# Design review: a minibinder for an Actinoplanes HPt domain-containing protein

The target is an HPt domain-containing protein from Actinoplanes.

Target sequence: MEDGREGEIRTRLADIGGPEPGDGERALMARLVRSFVGKTPAGVELLGELLRGGDPEAVRDHAHSMKGSAANIGADQLAAIFREVEDAARDGAVPDPDLTIGRLAAEQALVLGLLEDVAAELERV

Starting binder: MLRELFLYIALKMLDIIERLGEGSGDSFFKFFIYLDDFISKLQEMRKKLEKLEKEEKELEKKQ

This is the structural model for those sequences.
């Protein structure tokens, strides 16, 4: 749907399964995508709780962990938001929880849908 | 072949990582850290397997 997001996803998945993946590679790629998609909403919810708690170290560590996974699966815009949160928290600032969760919710709605579509494509025999 | 073994091990490792995500708090943190590290290692392993398969093919051609 959004320009660039699908391309970023497919590029990073090709790093995992190759440019012409076989059935086994496709199954692995789909499992990785579905694992990430399945956990990301709860992970974002936890980040929101940590932001409201006001502990920069906890915010930094959680944002860092989600940033890495998002980048490796090709969810680059989602990773960019996590990086901004991580950087602010590293400086001792806690970003506004409502603004941050709003940005994450909007982006995850777009990119998780694309990831689900890509996973379904990989699963087709 | 090495490729089939790689895929089997990779899927078993992913099963373990997903079980870490079934907890709360620290388990969500560990899930994302381990998933990131796992994906990076998969990329490296794929490159090694491609190299070995290419070398195996070249050896078979000499027969």
């Amino acid at each position: 749907m959004e320009d660039g997001r699908e391309g970023e996803i497919r590029t990073r998945l090709a790093d995992i399964g190759g440019p012409e993946p076989g059935d086994g590679e496709r199954a692995l790629m789909a499992r990785l995508v579905r694992s990430f998609v399945g956990k990301t909403p709860a992970g974002v919810e936890l980040l929101g709780e940590l932001l409201r708690g006001g502990d920069p170290e906890a915010v930094r560590d959680h944002a860092h962990s989600m940033k890495g996974s998002a980048a490796n699966i090709g969810a680059d815009q989602l990773a960019a938001i996590f990086r901004e949160v991580e950087d602010a928290a590293r400086d001792g600032a806690v970003p506004d929880p409502d603004l941050t969760i709003g940005r994450l919710a909007a982006e995850q709605a777009l990119v998780l849908g694309l990831l689900e579509d890509v996973a379904a494509e990989l699963e087709r025999v | 072949m090495l490729r089939e073994l790689f895929l089997y091990i990779a899927l078993k490792m992913l099963d373990i990582i997903e079980r870490l995500g079934e907890g709360s708090g620290d388990s969500f943190f560990k899930f994302f850290i381990y998933l990131d590290d796992f994906i990076s290692k998969l990329q490296e392993m794929r490159k090694k397997l491609e190299k070995l398969e290419k070398e195996e093919k070249e050896l078979e051609k000499k027969q």

All structures and binding outcomes here are predictions from modeled interfaces, not measurements.

## Step 1: L11V/L14F/F28Y

On binder helix 1, L11 touches target L28 and R31, and L14 touches target R31 and L32. On helix 2, F28 meets target K39 and A42.

Predicted binding is much weaker, so the starting design remains the parent. The variant cannot be placed reliably. Shrinking one leucine while enlarging its neighbor may spoil the fit, but no swap is isolated.

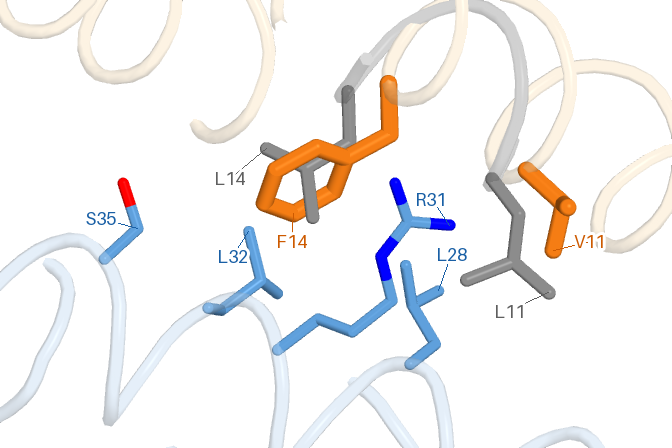
L14F and L11V near target L28, R31, L32 and S35, with old side chains gray, new ones orange and target residues blue. Only one of the repeated predictions is pictured each time, with dashes for its possible hydrogen bonds; the text follows the consensus of the predictions, so the two can differ.

## Step 2: L11R/F32I/F38L

Binder L11 lies beside target R31. On helix 2, F32 spans target K39, G43, S65, M66 and S69, while F38 touches target L32.

The swaps leave predicted binding far weaker, with no dependable placement, and are dropped. Arginine may repel target R31, and the smaller replacements may leave gaps where the rings sit.

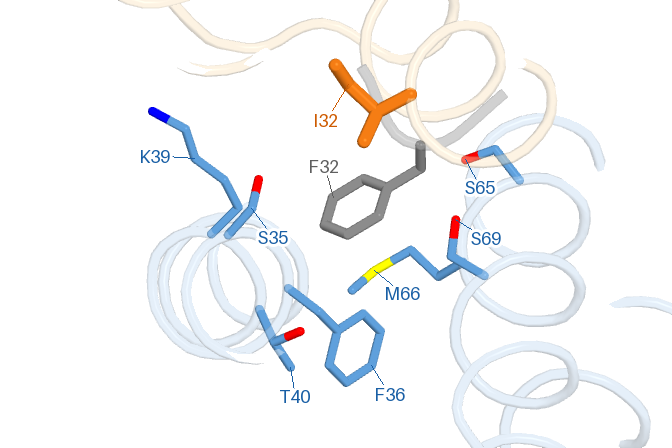
F32I, overlaid on the parent's pose, near target F36, K39, S65, M66 and S69.

## Step 3: F31E/L35S/I39N

Along binder helix 2, F31 contacts target S35 and K39, L35 contacts target F36, and I39 reaches target I16, L32 and N72.

Predicted binding is much weaker, and the parent stays. No reliable complex emerges. Making this stripe polar probably sacrifices hydrophobic contact and puts groups that prefer water against nonpolar surface.

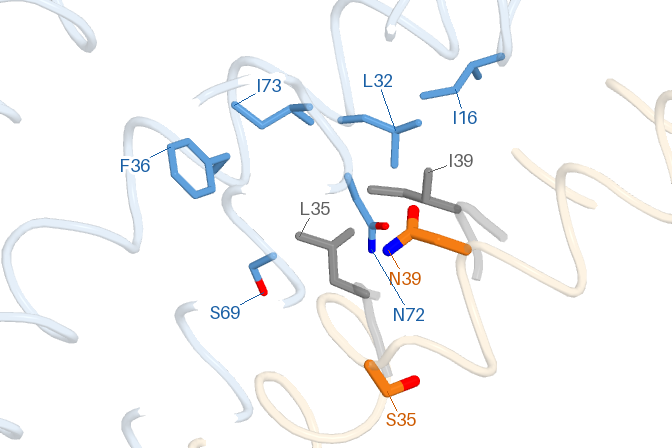
I39N and L35S with target I16, L32, F36 and N72.

## Step 4: D36L

Binder D36, on helix 2, rests against target G68 and hydrogen-bonds to target N72.

This swap makes predicted binding stronger, and the variant becomes the parent. The binder shifts, bringing L36 against target I16, L32, N72 and I73, while binder L7 gains target L28. Burying a carboxylate is costly, so removing the charge near this largely nonpolar patch probably outweighs the lost hydrogen bonds.

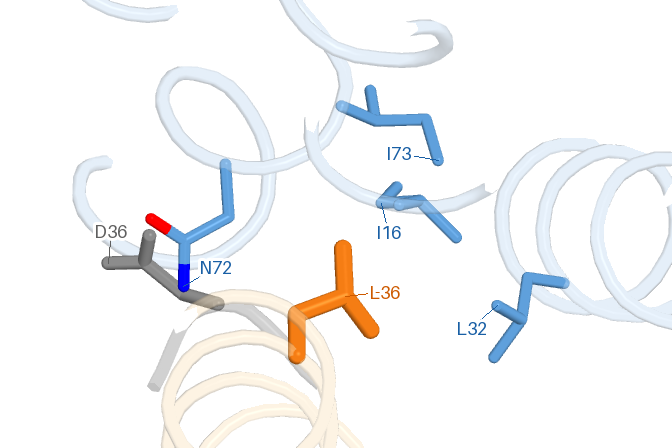
D36L, with the old binder overlaid on the new pose, beside target I16, L32, N72 and I73.

## Step 5: F29T/L35F/I39L

Binder F29 now nestles among target F36, K39, T40, G43, S65, M66 and S69. Farther along helix 2, L35 grazes target L32, and I39 touches target I16 and L32.

Predicted binding is far weaker, and the swaps are discarded. Binder T29 retains only target S65 and M66, whereas F35 meets target L32 and L39 keeps the isoleucine's partners. Losing the broad contact of the ring at 29 is the likeliest cause, though it is not tested alone.

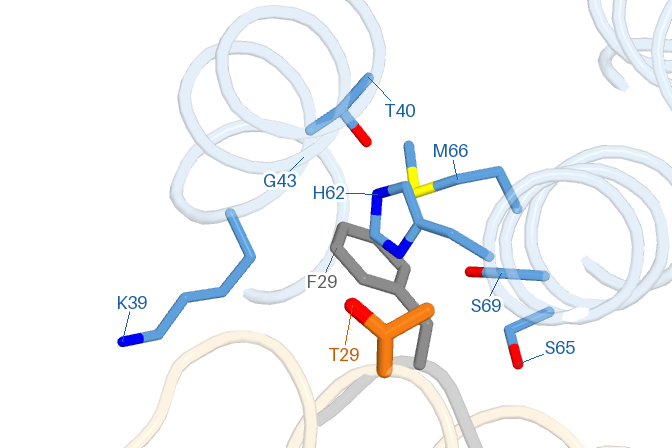
F29T among target K39, T40, G43, S65, M66 and S69.

## Step 6: F6Y/L11F/I39L

On binder helix 1, F6 has no consistent partner, and L11 touches target L28 and R31. Binder I39 contacts target I16 and L32.

Together the swaps give stronger predicted binding, and all three carry forward. Binder Y6 hydrogen-bonds to the backbone of target I16 and touches target L28. Binder F11 adds target A27, while L39 only brushes its former partners. The new hydroxyl and the broader ring plausibly anchor helix 1, but the credit cannot be divided.

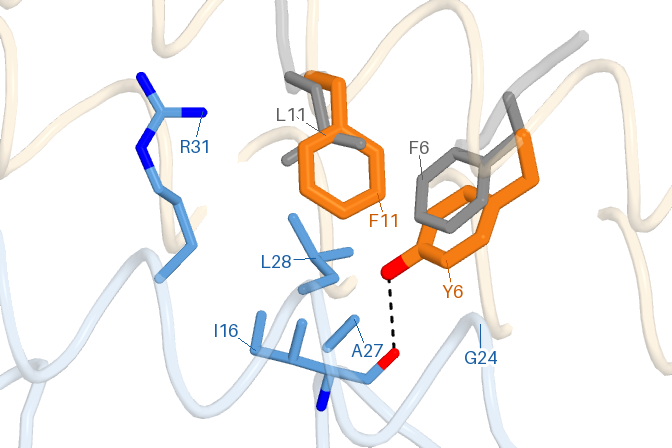
L11F and F6Y with target I16, A27, L28 and R31.

## Step 7: L14I/D15S/F29T

Binder L14 touches target R31 and L32, and its neighbor D15 forms a salt bridge with that arginine. Binder F29 still reaches from target F36 across to M66.

Predicted binding is weaker, so the parent is kept. Binder I14 preserves the leucine's contacts, S15 trades the salt bridge for a hydrogen bond, and T29 touches only target S65 and M66. Either the lost charge pair or the lost ring could be responsible.

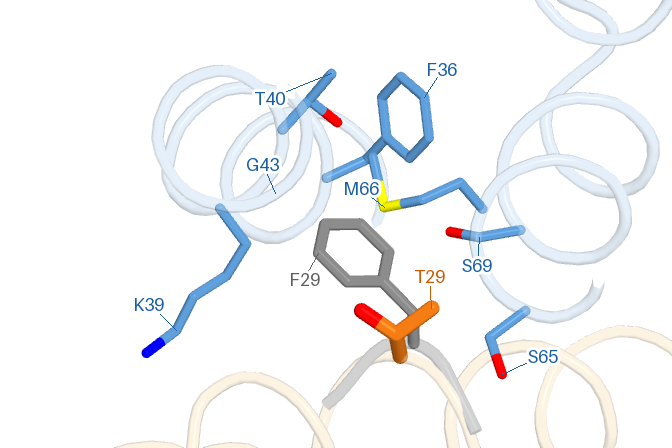
F29T near target F36, K39, T40, S65 and M66.

## Step 8: F28E/F29T/I33F

Early in binder helix 2, F28 contacts target S35, F36 and K39, F29 occupies its broad site, and I33 meets target S65, G68, S69 and N72.

The result is much weaker predicted binding, and nothing is kept. Binder E28 forms a salt bridge with target K39, F33 lies against target G68 and N72, and T29 again covers little. The new charge pair apparently cannot make up for removing two adjacent rings, although the added bulk at 33 may also contribute.

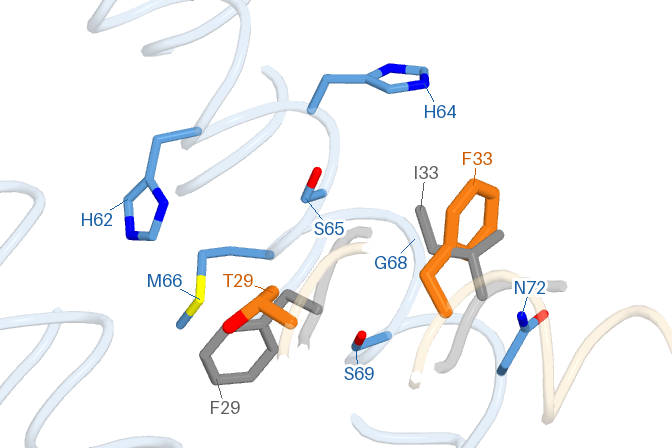
F29T and I33F beside target S65, M66, G68, S69 and N72.

## Step 9: G25Y/D26S/F28H

In the binder's loop, G25 has no regular partner, while D26 hydrogen-bonds to target H62 and sits near the like charge of target D61. Binder F28 touches target S35, F36 and K39.

Predicted binding is far weaker, leaving the parent in place. Binder Y25 reaches target K39 and A42, and H28 hydrogen-bonds to target S35, but S26 scarcely engages. Binder F29 also loses target F36 and its backbone bond to target S69. Replacing the flexible glycine may strain the turn, though the other swaps could matter as much.

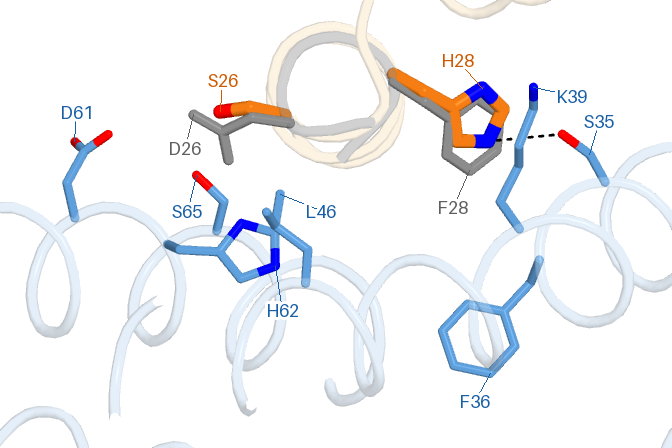
F28H and D26S with target S35, K39, D61 and H62.

## Step 10: L14I/F28E/L36G

Binder L14 contacts target R31 and L32, F28 contacts target S35, F36 and K39, and L36 sits against target I16, L32, N72 and I73.

Predicted binding is stronger, making this the new parent. In a shifted pose, binder G36 makes backbone hydrogen bonds to target S69 and N72, E28 meets target A42 and G43, and I14 keeps the same partners. Binder G21 gains a backbone bond to target K39.

Glycine may let helix 2 approach more closely. Both glycine and leucine at 36 appear in improved designs, suggesting that avoiding aspartate matters more than supplying bulk. Glycine's own contribution is not isolated.

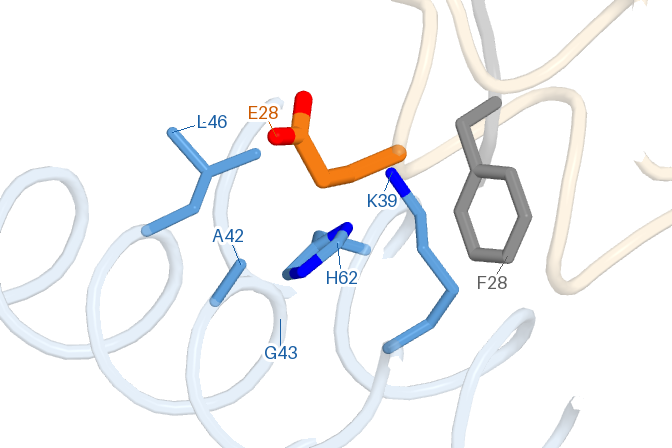
F28E, with the old binder overlaid on the new pose, near target K39, A42 and G43.

## Step 11: R3E

Near the start of binder helix 1, R3 lies against target E25 and forms a salt bridge with it.

Reversing the charge makes predicted binding much weaker, and arginine stays. Binder E3 now sits near the target's glutamate, the pose shifts, and binder G21 loses its bond to target K39. Turning attraction into repulsion is the likely cause.

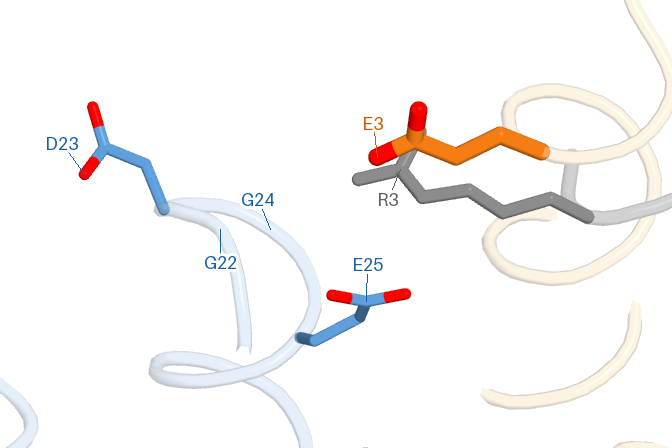
R3E beside target G22, D23, G24 and E25.

## Step 12: F11N/I33K/L35F

Binder F11 covers target A27, L28 and R31, I33 touches target S65, and L35 meets target F36 and S69.

Predicted binding comes out far weaker, and the parent stands. As the binder moves, N11 hydrogen-bonds to target R31 but gives up the nonpolar contacts, K33 meets target G68, and F35 turns to target L32. Lost hydrophobic coverage at 11 and a disturbed fit along helix 2 are both plausible causes.

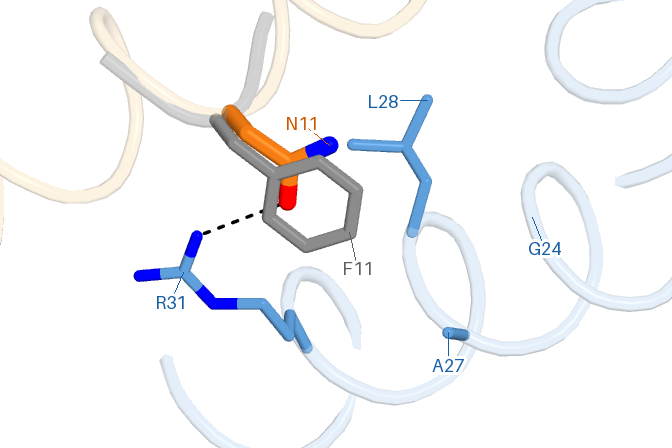
F11N with target G24, A27, L28 and R31.

## Step 13: Y6L

Binder Y6 hydrogen-bonds to the backbone of target I16.

With leucine, predicted binding is much weaker, so tyrosine is retained. The variant has no trustworthy placement. Leucine lacks both the hydroxyl and the ring. Since earlier parents dock with phenylalanine here, aromatic shape may matter alongside the hydrogen bond.

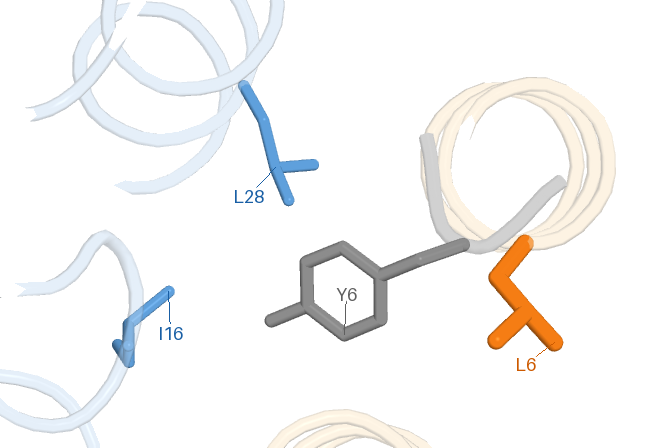
Y6L near target I16 and L28.

## Step 14: D15Q/E28Y/S40A

Binder D15 forms a salt bridge with target R31. On helix 2, E28 touches target A42 and G43, and S40 skims target N72.

Predicted binding is weaker, and the swaps are set aside. In a shifted pose, binder Y28 hydrogen-bonds to target S35 and the backbone of target F36, and A40 meets target D15. Binder Q15 hardly reaches target R31. As in step 7, losing this salt bridge may contribute, but neither step tests it alone.

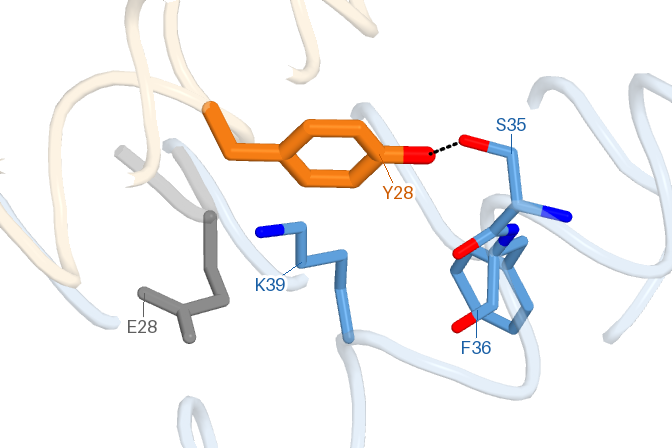
E28Y, with the old binder overlaid on the new pose, beside target S35, F36 and K39.

## Step 15: Y6D/L35A/L39M

Binder Y6 bonds to the backbone of target I16, L35 touches target F36 and S69, and L39 contacts target L32, N72 and I73.

Far weaker predicted binding rules this variant out, and no reliable complex is available to inspect. Step 13 suggests that losing tyrosine could be enough, and alanine at 35 may also leave a cavity.

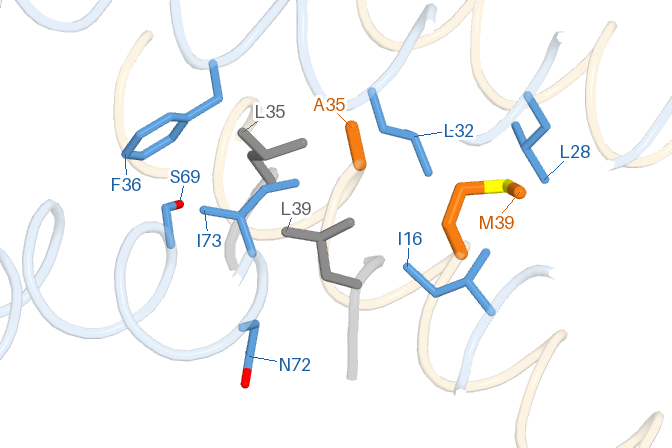
L39M and L35A, overlaid on the parent's pose, near target L32, F36, S69, N72 and I73.

## Step 16: Q43I

On binder helix 2, Q43 touches target D15 and I16 and hydrogen-bonds to target R12 and the backbone of target N72.

Predicted binding is essentially unchanged, and the parent keeps glutamine. Binder I43 contacts only target D15, while binder R46 gains a bond to the backbone of target G17. That bond may compensate, or glutamine's bonds may offer little advantage over bonds to water.

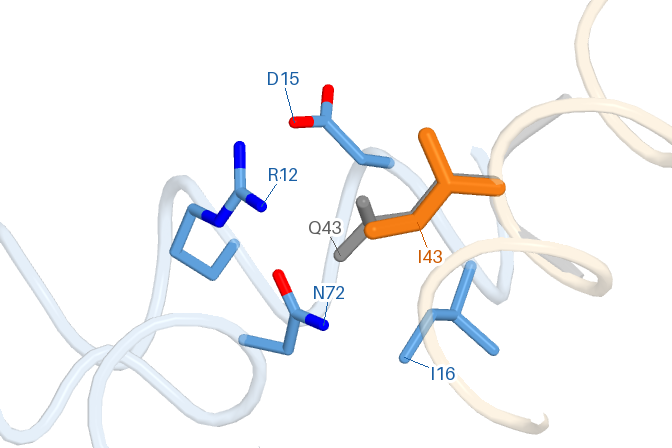
Q43I with target R12, D15, I16 and N72.

## Step 17: I14L/I33D/R46Q

Binder I14 touches target R31 and L32, and I33 touches target S65. Late in helix 2, R46 lies along target D15, I16 and G17 and forms a salt bridge with target E25.

Predicted binding is much weaker, and the parent is retained. The pose shifts, with binder L14 keeping the same partners, D33 hydrogen-bonding to target N72, and Q46 making no lasting contact. Losing arginine's contacts and bringing a carboxylate into the interface probably both carry a cost.

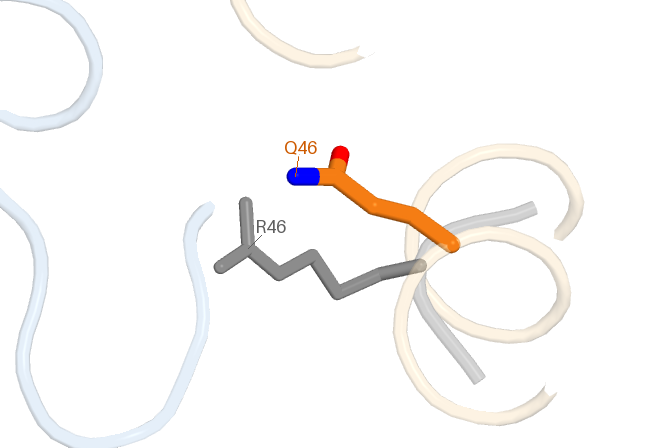
R46Q, with the old binder overlaid on the new pose and no target residue near enough to draw.

## The resulting design

The best design comes from step 10 and carries F6Y/L11F/L14I/F28E/D36G/I39L. Its predicted binding is much stronger than the starting binder's, and its interface is modeled with confidence.

Final binder: MLRELYLYIAFKMIDIIERLGEGSGDSEFKFFIYLGDFLSKLQEMRKKLEKLEKEEKELEKKQ

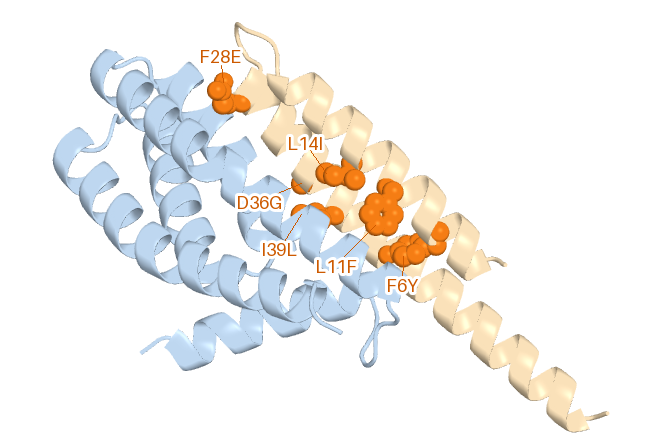
The final complex, with the target pale blue, the binder pale orange and side chains that differ from the start as orange spheres.

## What this target wants

On binder helix 1, the predictions favor arginine at 3, opposite target E25, and tyrosine at 6, reaching the backbone of target I16. Single swaps support both. Combined swaps suggest a large hydrophobic residue at 11 over target A27 and L28, leucine or isoleucine at 14, and aspartate at 15 beside target R31.

On binder helix 2, they favor phenylalanines at 29 and 32, facing the region around target S65, and nonpolar residues at 31, 33, 35, 38 and 39. Position 36 does better uncharged, as leucine or, in the best design, glycine. Arginine at 46 supplies another partner for target E25. Apart from D36L, this evidence comes from combined swaps. Position 43 tolerates isoleucine, and the choice at 28 seems to depend on the pose.

The predictions argue against negative charge at binder positions 3 and 36, and against replacing Y6 with leucine. Less directly, they disfavor threonine at 29 and polar swaps along the hydrophobic face. A new hydrogen bond or salt bridge is not enough reason to keep a swap, since several variants gain one while predicted binding weakens.